The target is cell division protein ZapA from Bacteroidota.

Target sequence: MSEDKNLKIHVQIGGFRIPMEIPRSDEEIYRKAQAMVVDYIERYQKRYNQRSYEEIVILAAFQLASILSRHLLAGDPAPVADKLKQLELEIDKALGQK

Starting binder, an 82-residue minibinder: MSLSEIFRQLFDDANKAKSPEELLMTLLKAHDRLREEAKKQGKSVRRTMRYFVGAVLYIVIPLLAGAPLNLKTWEEIVKDVD

Predicted starting complex, target first:
């Protein structure tokens, strides 16, 4: 980790504004993570339109954790940013295109 | 047990989770406990679930970024739930 000062940011997801304190060097990775979560929640809302929002968020958390875990168990040394891009592609394949 | 205490248990359990399945069970357990306790105390379930959603969203972002959860940030997120 660099010696850079941490930044306090807010991540917007739907009607939620979530505070975070992050290393300055990680801002891009966090913005990519935010985009993945937003995308997954939107896809799940369309597919499971009868579930509550909290259920949608739980399902999204589980699926994203599952895909990430599979890549980590494979012992992949890739940087986190590359892993997030790889996870995004795998998620698109698993859900099919709409 | 206060709603704040249930959220603290959620934070601790989420940090201890060793698999996606364990995380799922942790989230489902906290979901049910928070709804049940809010009803028992005559507090708004809808408001409590808003705090729960915010907390879960916070868990997922650092997870994807490969970063640890921060207790101080967690406490800010759930500060006024009681």

All structures and effects on binding described here are computational predictions, not measurements.

## Design 1: E21N

E21N appears to have no effect on predicted binding to the target. Position 21, in the binder's second helix, only grazes target F62 as either glutamate or asparagine, so its charge probably matters little. The parent remains the starting design.

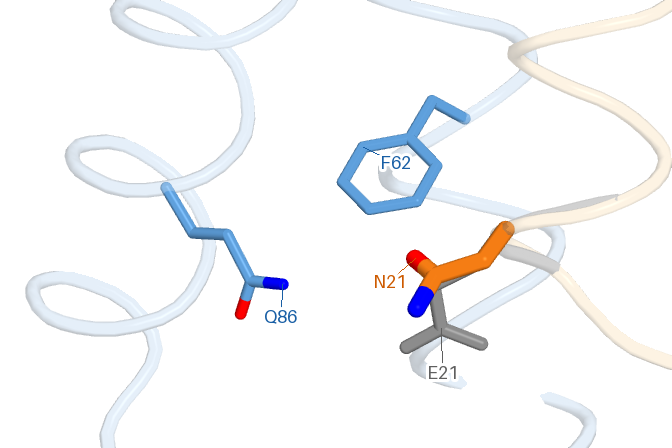
E21N near target F62 and Q86, with the old binder overlaid on the new pose; close-ups show old side chains in gray, new ones in orange and target residues in blue. In every panel, a dashed line is a polar contact in that particular model; the description keeps to bonds found in a majority of the models.

## Design 2: V60M

The V60M substitution is neutral with respect to predicted affinity. In the binder's third helix, V60 rests against target A61, while the longer methionine also reaches target V37, I41, A60 and L64. Other contacts shift, and binder T73 and I77 leave target P19, which may offset the added packing. V60 stays.

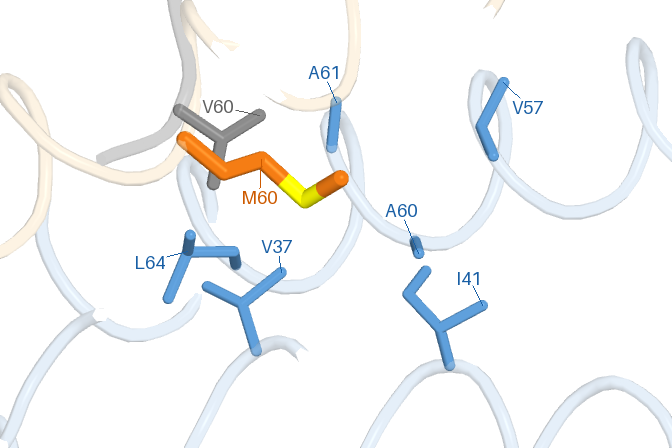
V60M with target V37, I41, V57, A60, A61 and L64.

## Design 3: V53Y and Y58N

Bearing V53Y and Y58N, the binder is predicted to bind much less strongly, and no reliable complex emerges. In the parent's third helix, V53 fits against target F16, Y53 and E54, and Y58 covers the strand residues I18 and M20. Tyrosine may crowd the first site and asparagine may leave the second bare, but the effects cannot be separated. Neither mutation is kept.

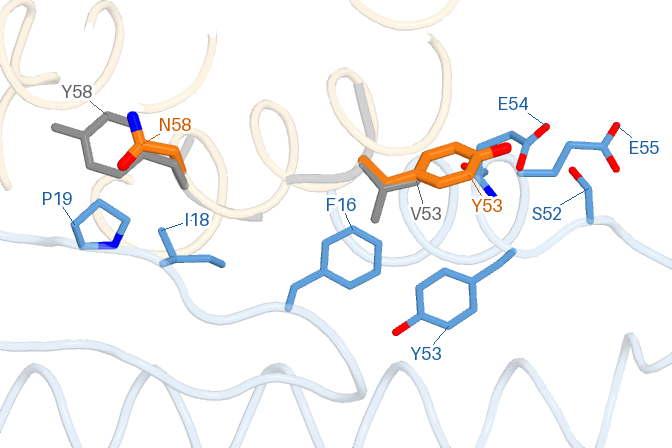
V53Y and Y58N overlaid on the parent's pose, near target F16, I18, P19, Y53 and E54.

## Design 4: R50P

With R50P, the modelled binder appears to bind far less tightly. R50, in the third helix, hydrogen-bonds to the backbone of target G15 and lies against F16. Proline keeps the F16 contact but loses the hydrogen bond, and binder E76 leaves target P19. The missing bond is a plausible cause, though proline may also distort the helix. R50 is retained.

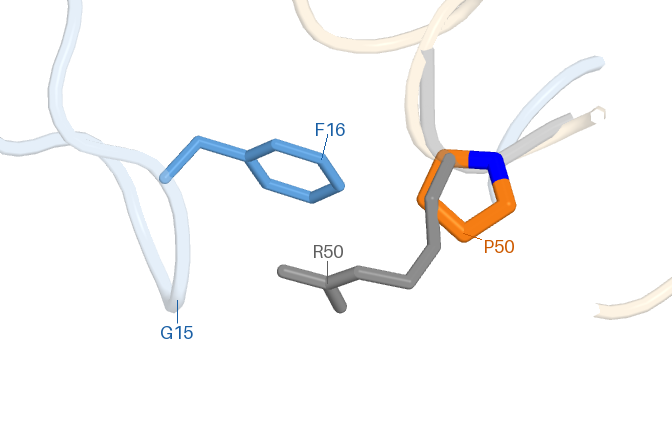
R50P beside target G15 and F16.

## Design 5: L24E and V53I

For the L24E and V53I variant, predicted binding is far weaker than the parent's, with no dependable pose. L24, in the binder's second helix, normally meets target F62, an aromatic surface that is a poor partner for a carboxylate. Isoleucine is a modest enlargement at position 53, but it could still crowd target F16, Y53 and E54. Either could be responsible, and both are dropped.

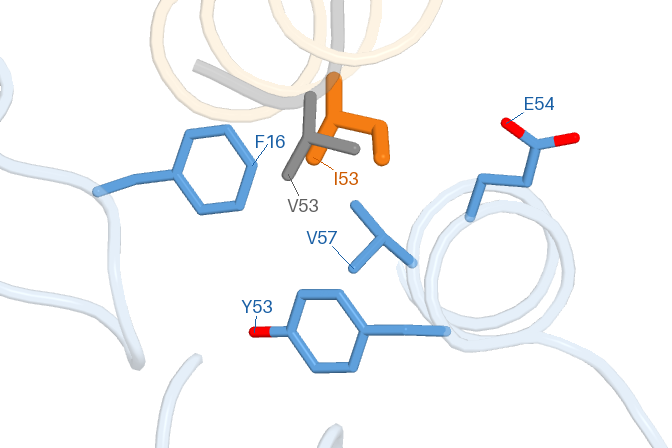
V53I with target F16, Y53, E54 and V57.

## Design 6: P62F and A67D

When P62F and A67D are introduced into the parent, predicted binding is essentially unchanged. Binder P62, in the third helix, only brushes target M20 and Y30, whereas phenylalanine settles against both. In the following loop, aspartate turns a faint contact with Y30 into packing and a hydrogen bond, but sits near the like-charged target D26. Binder E76 also loses target P19. Gains and costs may cancel, and the parent stands.

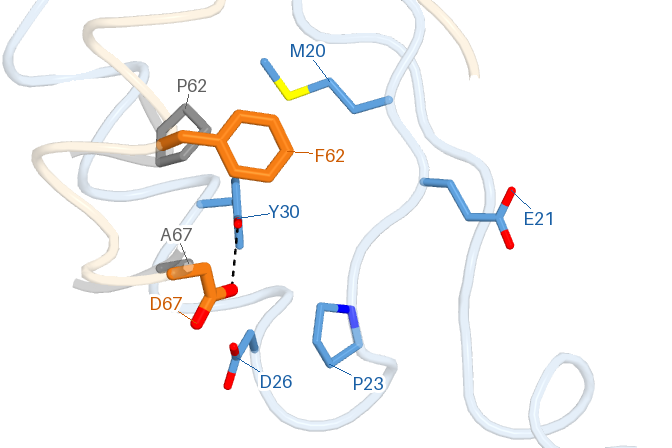
P62F and A67D near target M20, D26 and Y30, with the old binder overlaid on the new pose.

## Design 7: H31R and L57D

H31R together with L57D appears to impair predicted binding severely, leaving the pose uncertain. H31, in the parent's second helix, lies against target E54 and I58, and L57, in the third, nestles among target I13, F16, I18 and V57. Arginine could in principle pair with E54, while burying aspartate among nonpolar residues should be costly. That makes L57D the likelier cause, though it is not isolated. Neither is carried forward.

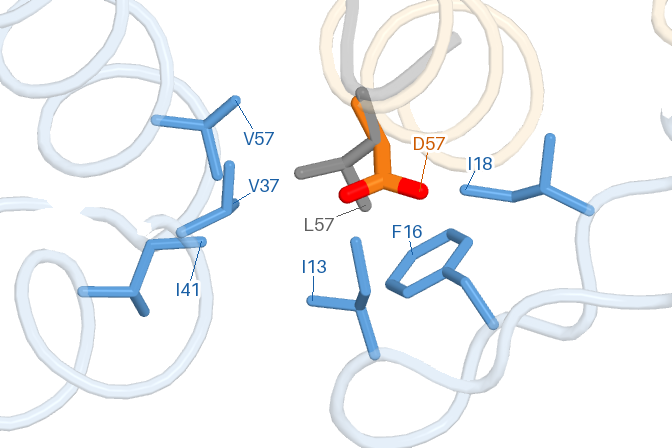
L57D overlaid on the parent's pose, among target I13, F16, I18, V37, I41 and V57.

## Design 8: R35N

The R35N substitution reduces predicted affinity. From the binder's second helix, R35 forms a salt bridge with target E54. Asparagine is shorter and uncharged, and makes no lasting contact with the target, which suggests that the charge pair contributes. R35 stays.

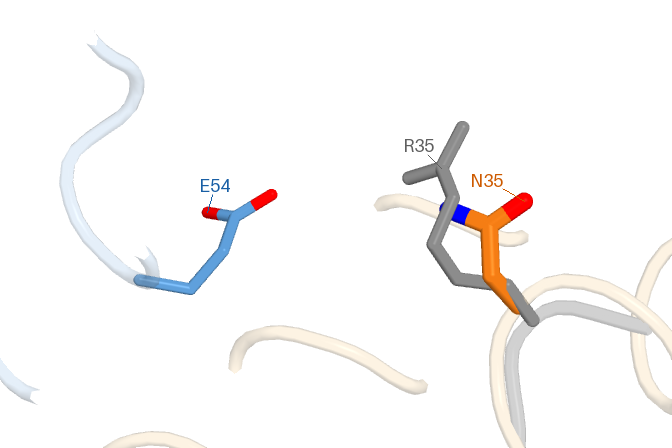
R35N and target E54.

## Design 9: R50Y and V53W

Bearing R50Y and V53W, the binder is expected to bind much less strongly, and the complex cannot be modelled with confidence. Tyrosine may not reproduce the arginine's hydrogen bond to target G15, and tryptophan puts a large ring where valine fits against target F16, Y53 and E54. Both ideas agree with the earlier variants at these positions, but neither is tested alone here. The parent is unchanged.

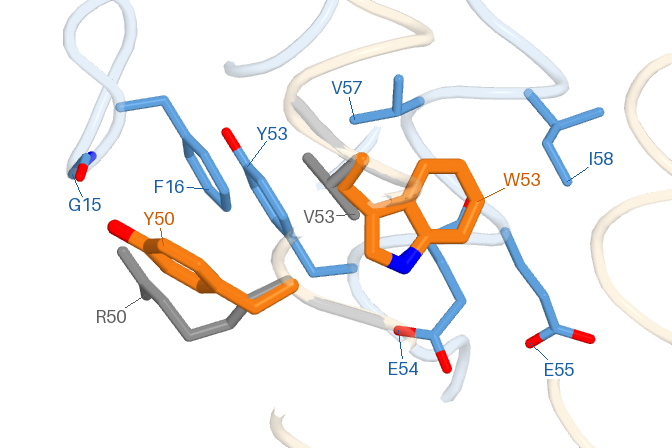
R50Y and V53W overlaid on the parent's pose, near target G15, F16, Y53, E54 and V57.

## Design 10: F52H and L64R

With F52H and L64R, the binder appears to bind far less tightly in the prediction and has no well-defined pose. Both positions are in the third helix, where the parent's F52 contacts target E54 and I58, and its L64 contacts target A33, L64 and L84. Histidine is smaller and more polar than phenylalanine, and arginine brings charge to a nonpolar patch, so either may weaken packing. Both are discarded.

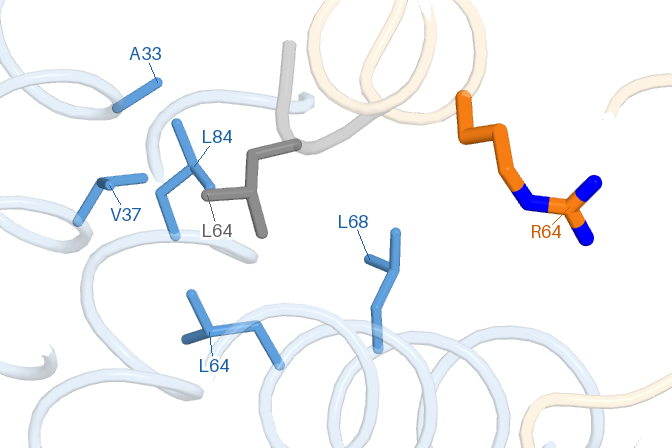
L64R overlaid on the parent's pose, near target A33, V37, L64, L68 and L84.

## Design 11: L23A and L57Y

The L23A and L57Y variant has far weaker computed binding than the parent, without a trustworthy pose. Binder L23 has only a marginal contact with target A65, though shortening it could loosen the second helix's packing within the binder. At position 57, tyrosine adds bulk and a hydroxyl that may find no partner among target I13, F16, I18 and V57. The cause is unresolved, and both leucines stay.

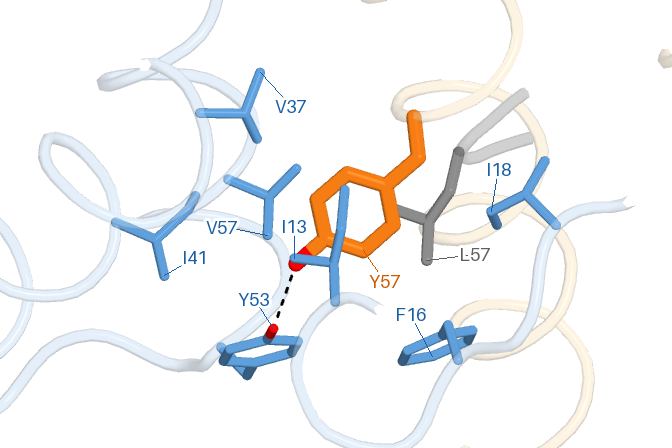
L57Y with target I13, F16, I18, V37, I41, Y53 and V57.

## Design 12: F52N

When F52N is introduced into the parent, predicted binding is greatly weakened and no convincing pose remains. A small amide replaces the ring that lies against target E54 and I58. This single mutation suggests that position 52 needs nonpolar bulk, for the interface or the binder's own fold, in line with the earlier design containing F52H. F52 is retained.

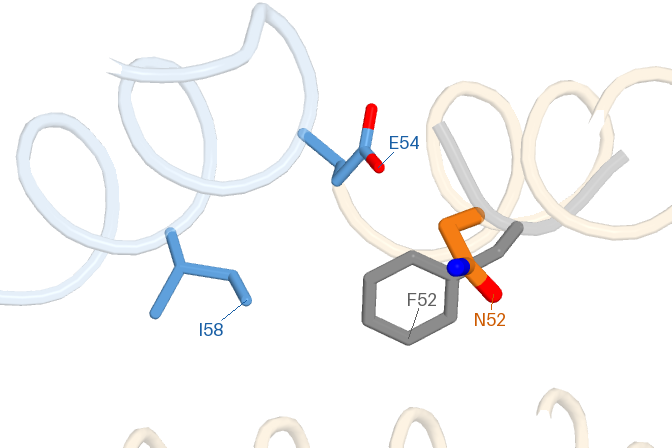
F52N overlaid on the parent's pose, beside target E54 and I58.

## Design 13: L63M

L63M appears to improve predicted binding. In the binder's third helix, leucine contacts target A65 and L68, whereas methionine contacts target L64 and A65. The unbranched, flexible side chain may fit this nonpolar helical surface more easily, although the exchange of contacts does not by itself explain the gain. This design becomes the parent.

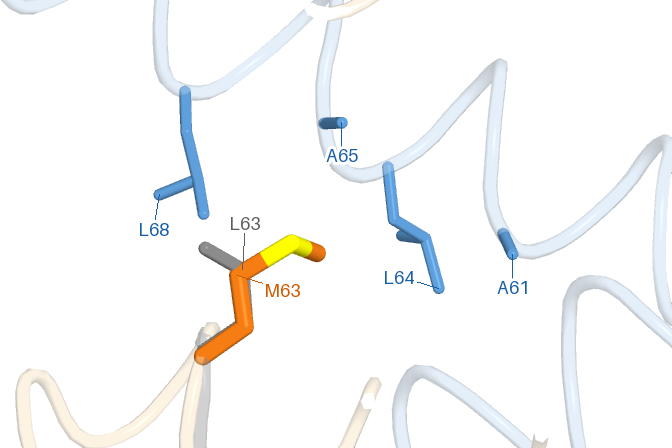
L63M with target A61, L64, A65 and L68.

## Design 14: L24E and L28N

The L24E and L28N substitutions sharply reduce predicted affinity, and the binder's placement becomes uncertain. These leucines lie one turn apart in the second helix and cover target F62 and I58, respectively. Making both polar probably breaks up a hydrophobic strip. L24E has now appeared in two much weaker designs, but never alone. The L63M parent is kept.

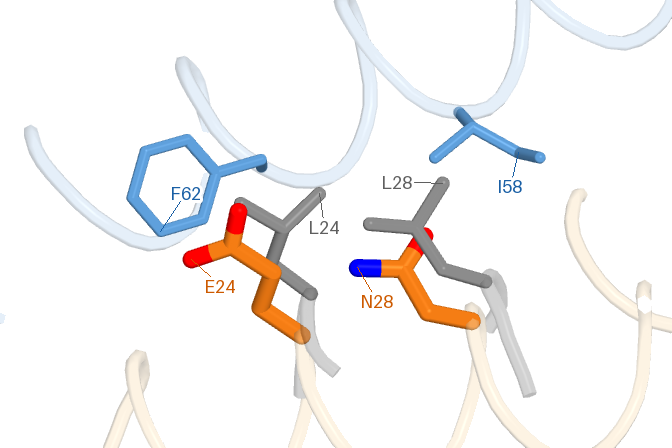
L24E and L28N with target I58 and F62.

## Design 15: L57K and A65S

Bearing L57K and A65S, the binder is predicted to bind far less strongly, with no reliable pose. Lysine puts a positive charge among target I13, F16, I18 and V57, which probably suits this pocket no better than aspartate's negative one. Serine adds polarity where binder A65, in the third helix, touches target I29 and Y30, and may also contribute. Neither is adopted.

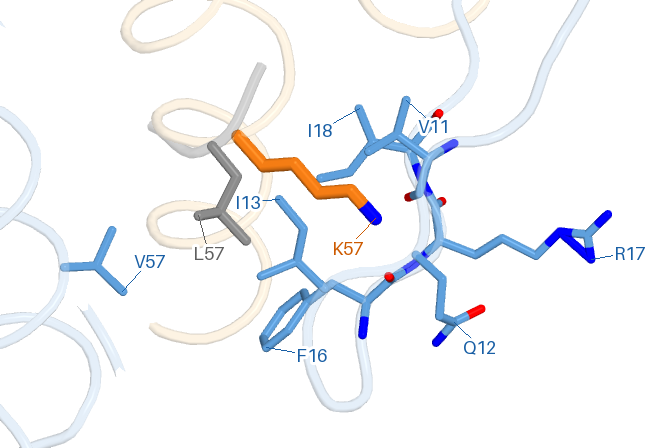
L57K overlaid on the parent's pose, near target V11, I13, F16, I18 and V57.

## Design 16: L57F and P62K

With L57F and P62K, the modelled binder appears to bind more tightly. Phenylalanine keeps the leucine's contacts with target I13, F16, I18 and V57 and extends to V37, I41 and Y53, without the hydroxyl of the tyrosine tried earlier. Lysine lies along target Y30 and hydrogen-bonds to it, where proline hardly made contact. Nearby, binder V53, I61 and L64 pick up target V57, V11 and M36, respectively. Either mutation or both may account for the gain, and both join L63M in the new parent.

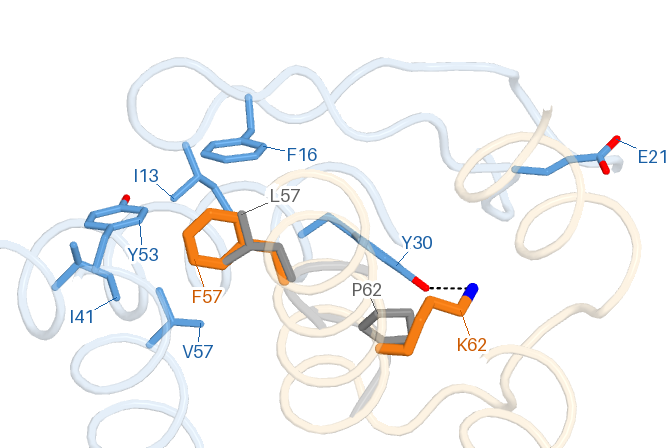
L57F and P62K with target I13, F16, Y30, I41, Y53 and V57.

## Design 17: F57T

For the F57T variant, predicted binding is weaker than the parent's. Threonine retains only target I13 and I18 from the phenylalanine's pocket. Binder R50 also loses its hydrogen bond to target G15, and binder I61 loses target I13 and A33, while a little new packing appears elsewhere. The pocket seems to need a larger nonpolar side chain, although this comparison does not rank phenylalanine against leucine. F57 stays.

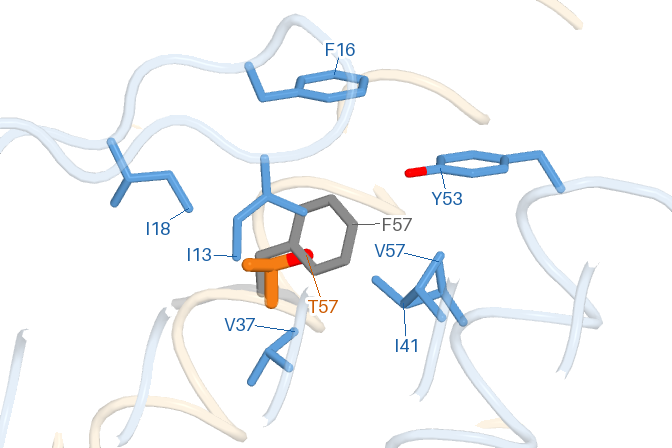
F57T with target I13, F16, I18, V37, I41, Y53 and V57.

## Design 18: L27I

When L27I is introduced into the parent, predicted binding is greatly weakened. Leucine, in the second helix, sits against target I58, which its isomer scarcely reaches. Binder P20 also trades target F62, S66 and S69 for L68, and binder E21 gains a hydrogen bond to target S69. Branching closer to the backbone may shift how this helix seats, so even a conservative mutation can be costly. L27 is retained.

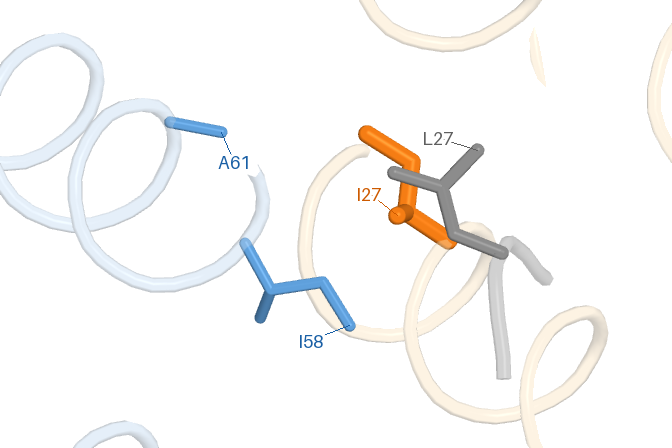
L27I with target I58 and A61.

## What the predictions favor

The best design overall is design 16, which carries L57F, P62K and L63M. It has a confidently modelled interface and is predicted to bind far better than the starting design.

Final binder sequence: MSLSEIFRQLFDDANKAKSPEELLMTLLKAHDRLREEAKKQGKSVRRTMRYFVGAVFYIVIKMLAGAPLNLKTWEEIVKDVD

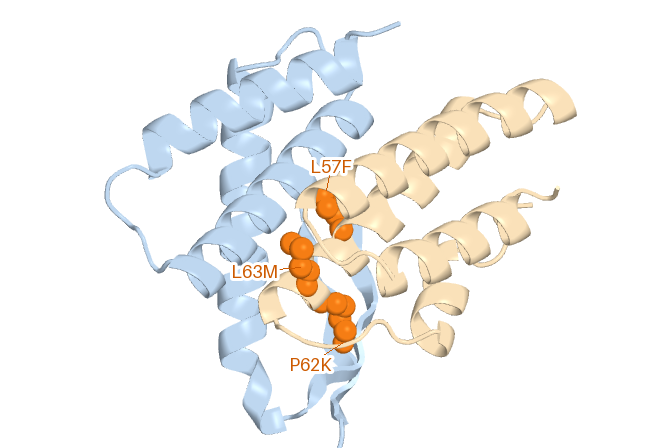
The final complex, with the target in pale blue, the binder in pale orange and side chains that differ from the start as orange spheres.

The predictions favor a largely hydrophobic interface built on the binder's second and third helices. Binder F57 fills the pocket between target strand residues I13, F16 and I18 and helical residues V37, I41, Y53 and V57, with binder Y58 and I61 covering adjacent surface. Position 57 appears to need a large, wholly nonpolar side chain. Binder F52 and L27 suit target I58, and methionine at binder position 63 suits target L64, A65 and L68. Leucines at binder positions 24, 28 and 64 and valine at 53 also seem worth preserving, though they were changed only in pairs.

Around this core, the favored polar contacts are binder R35 with target E54, binder R50 with the backbone of target G15 and, less certainly, binder K62 with target Y30.

The predictions argue against charged or polar groups in the hydrophobic core, against removing either arginine, against isoleucine at binder position 27 and, tentatively, against added bulk at 53. They also show that extra contacts, as with V60M, need not strengthen predicted binding.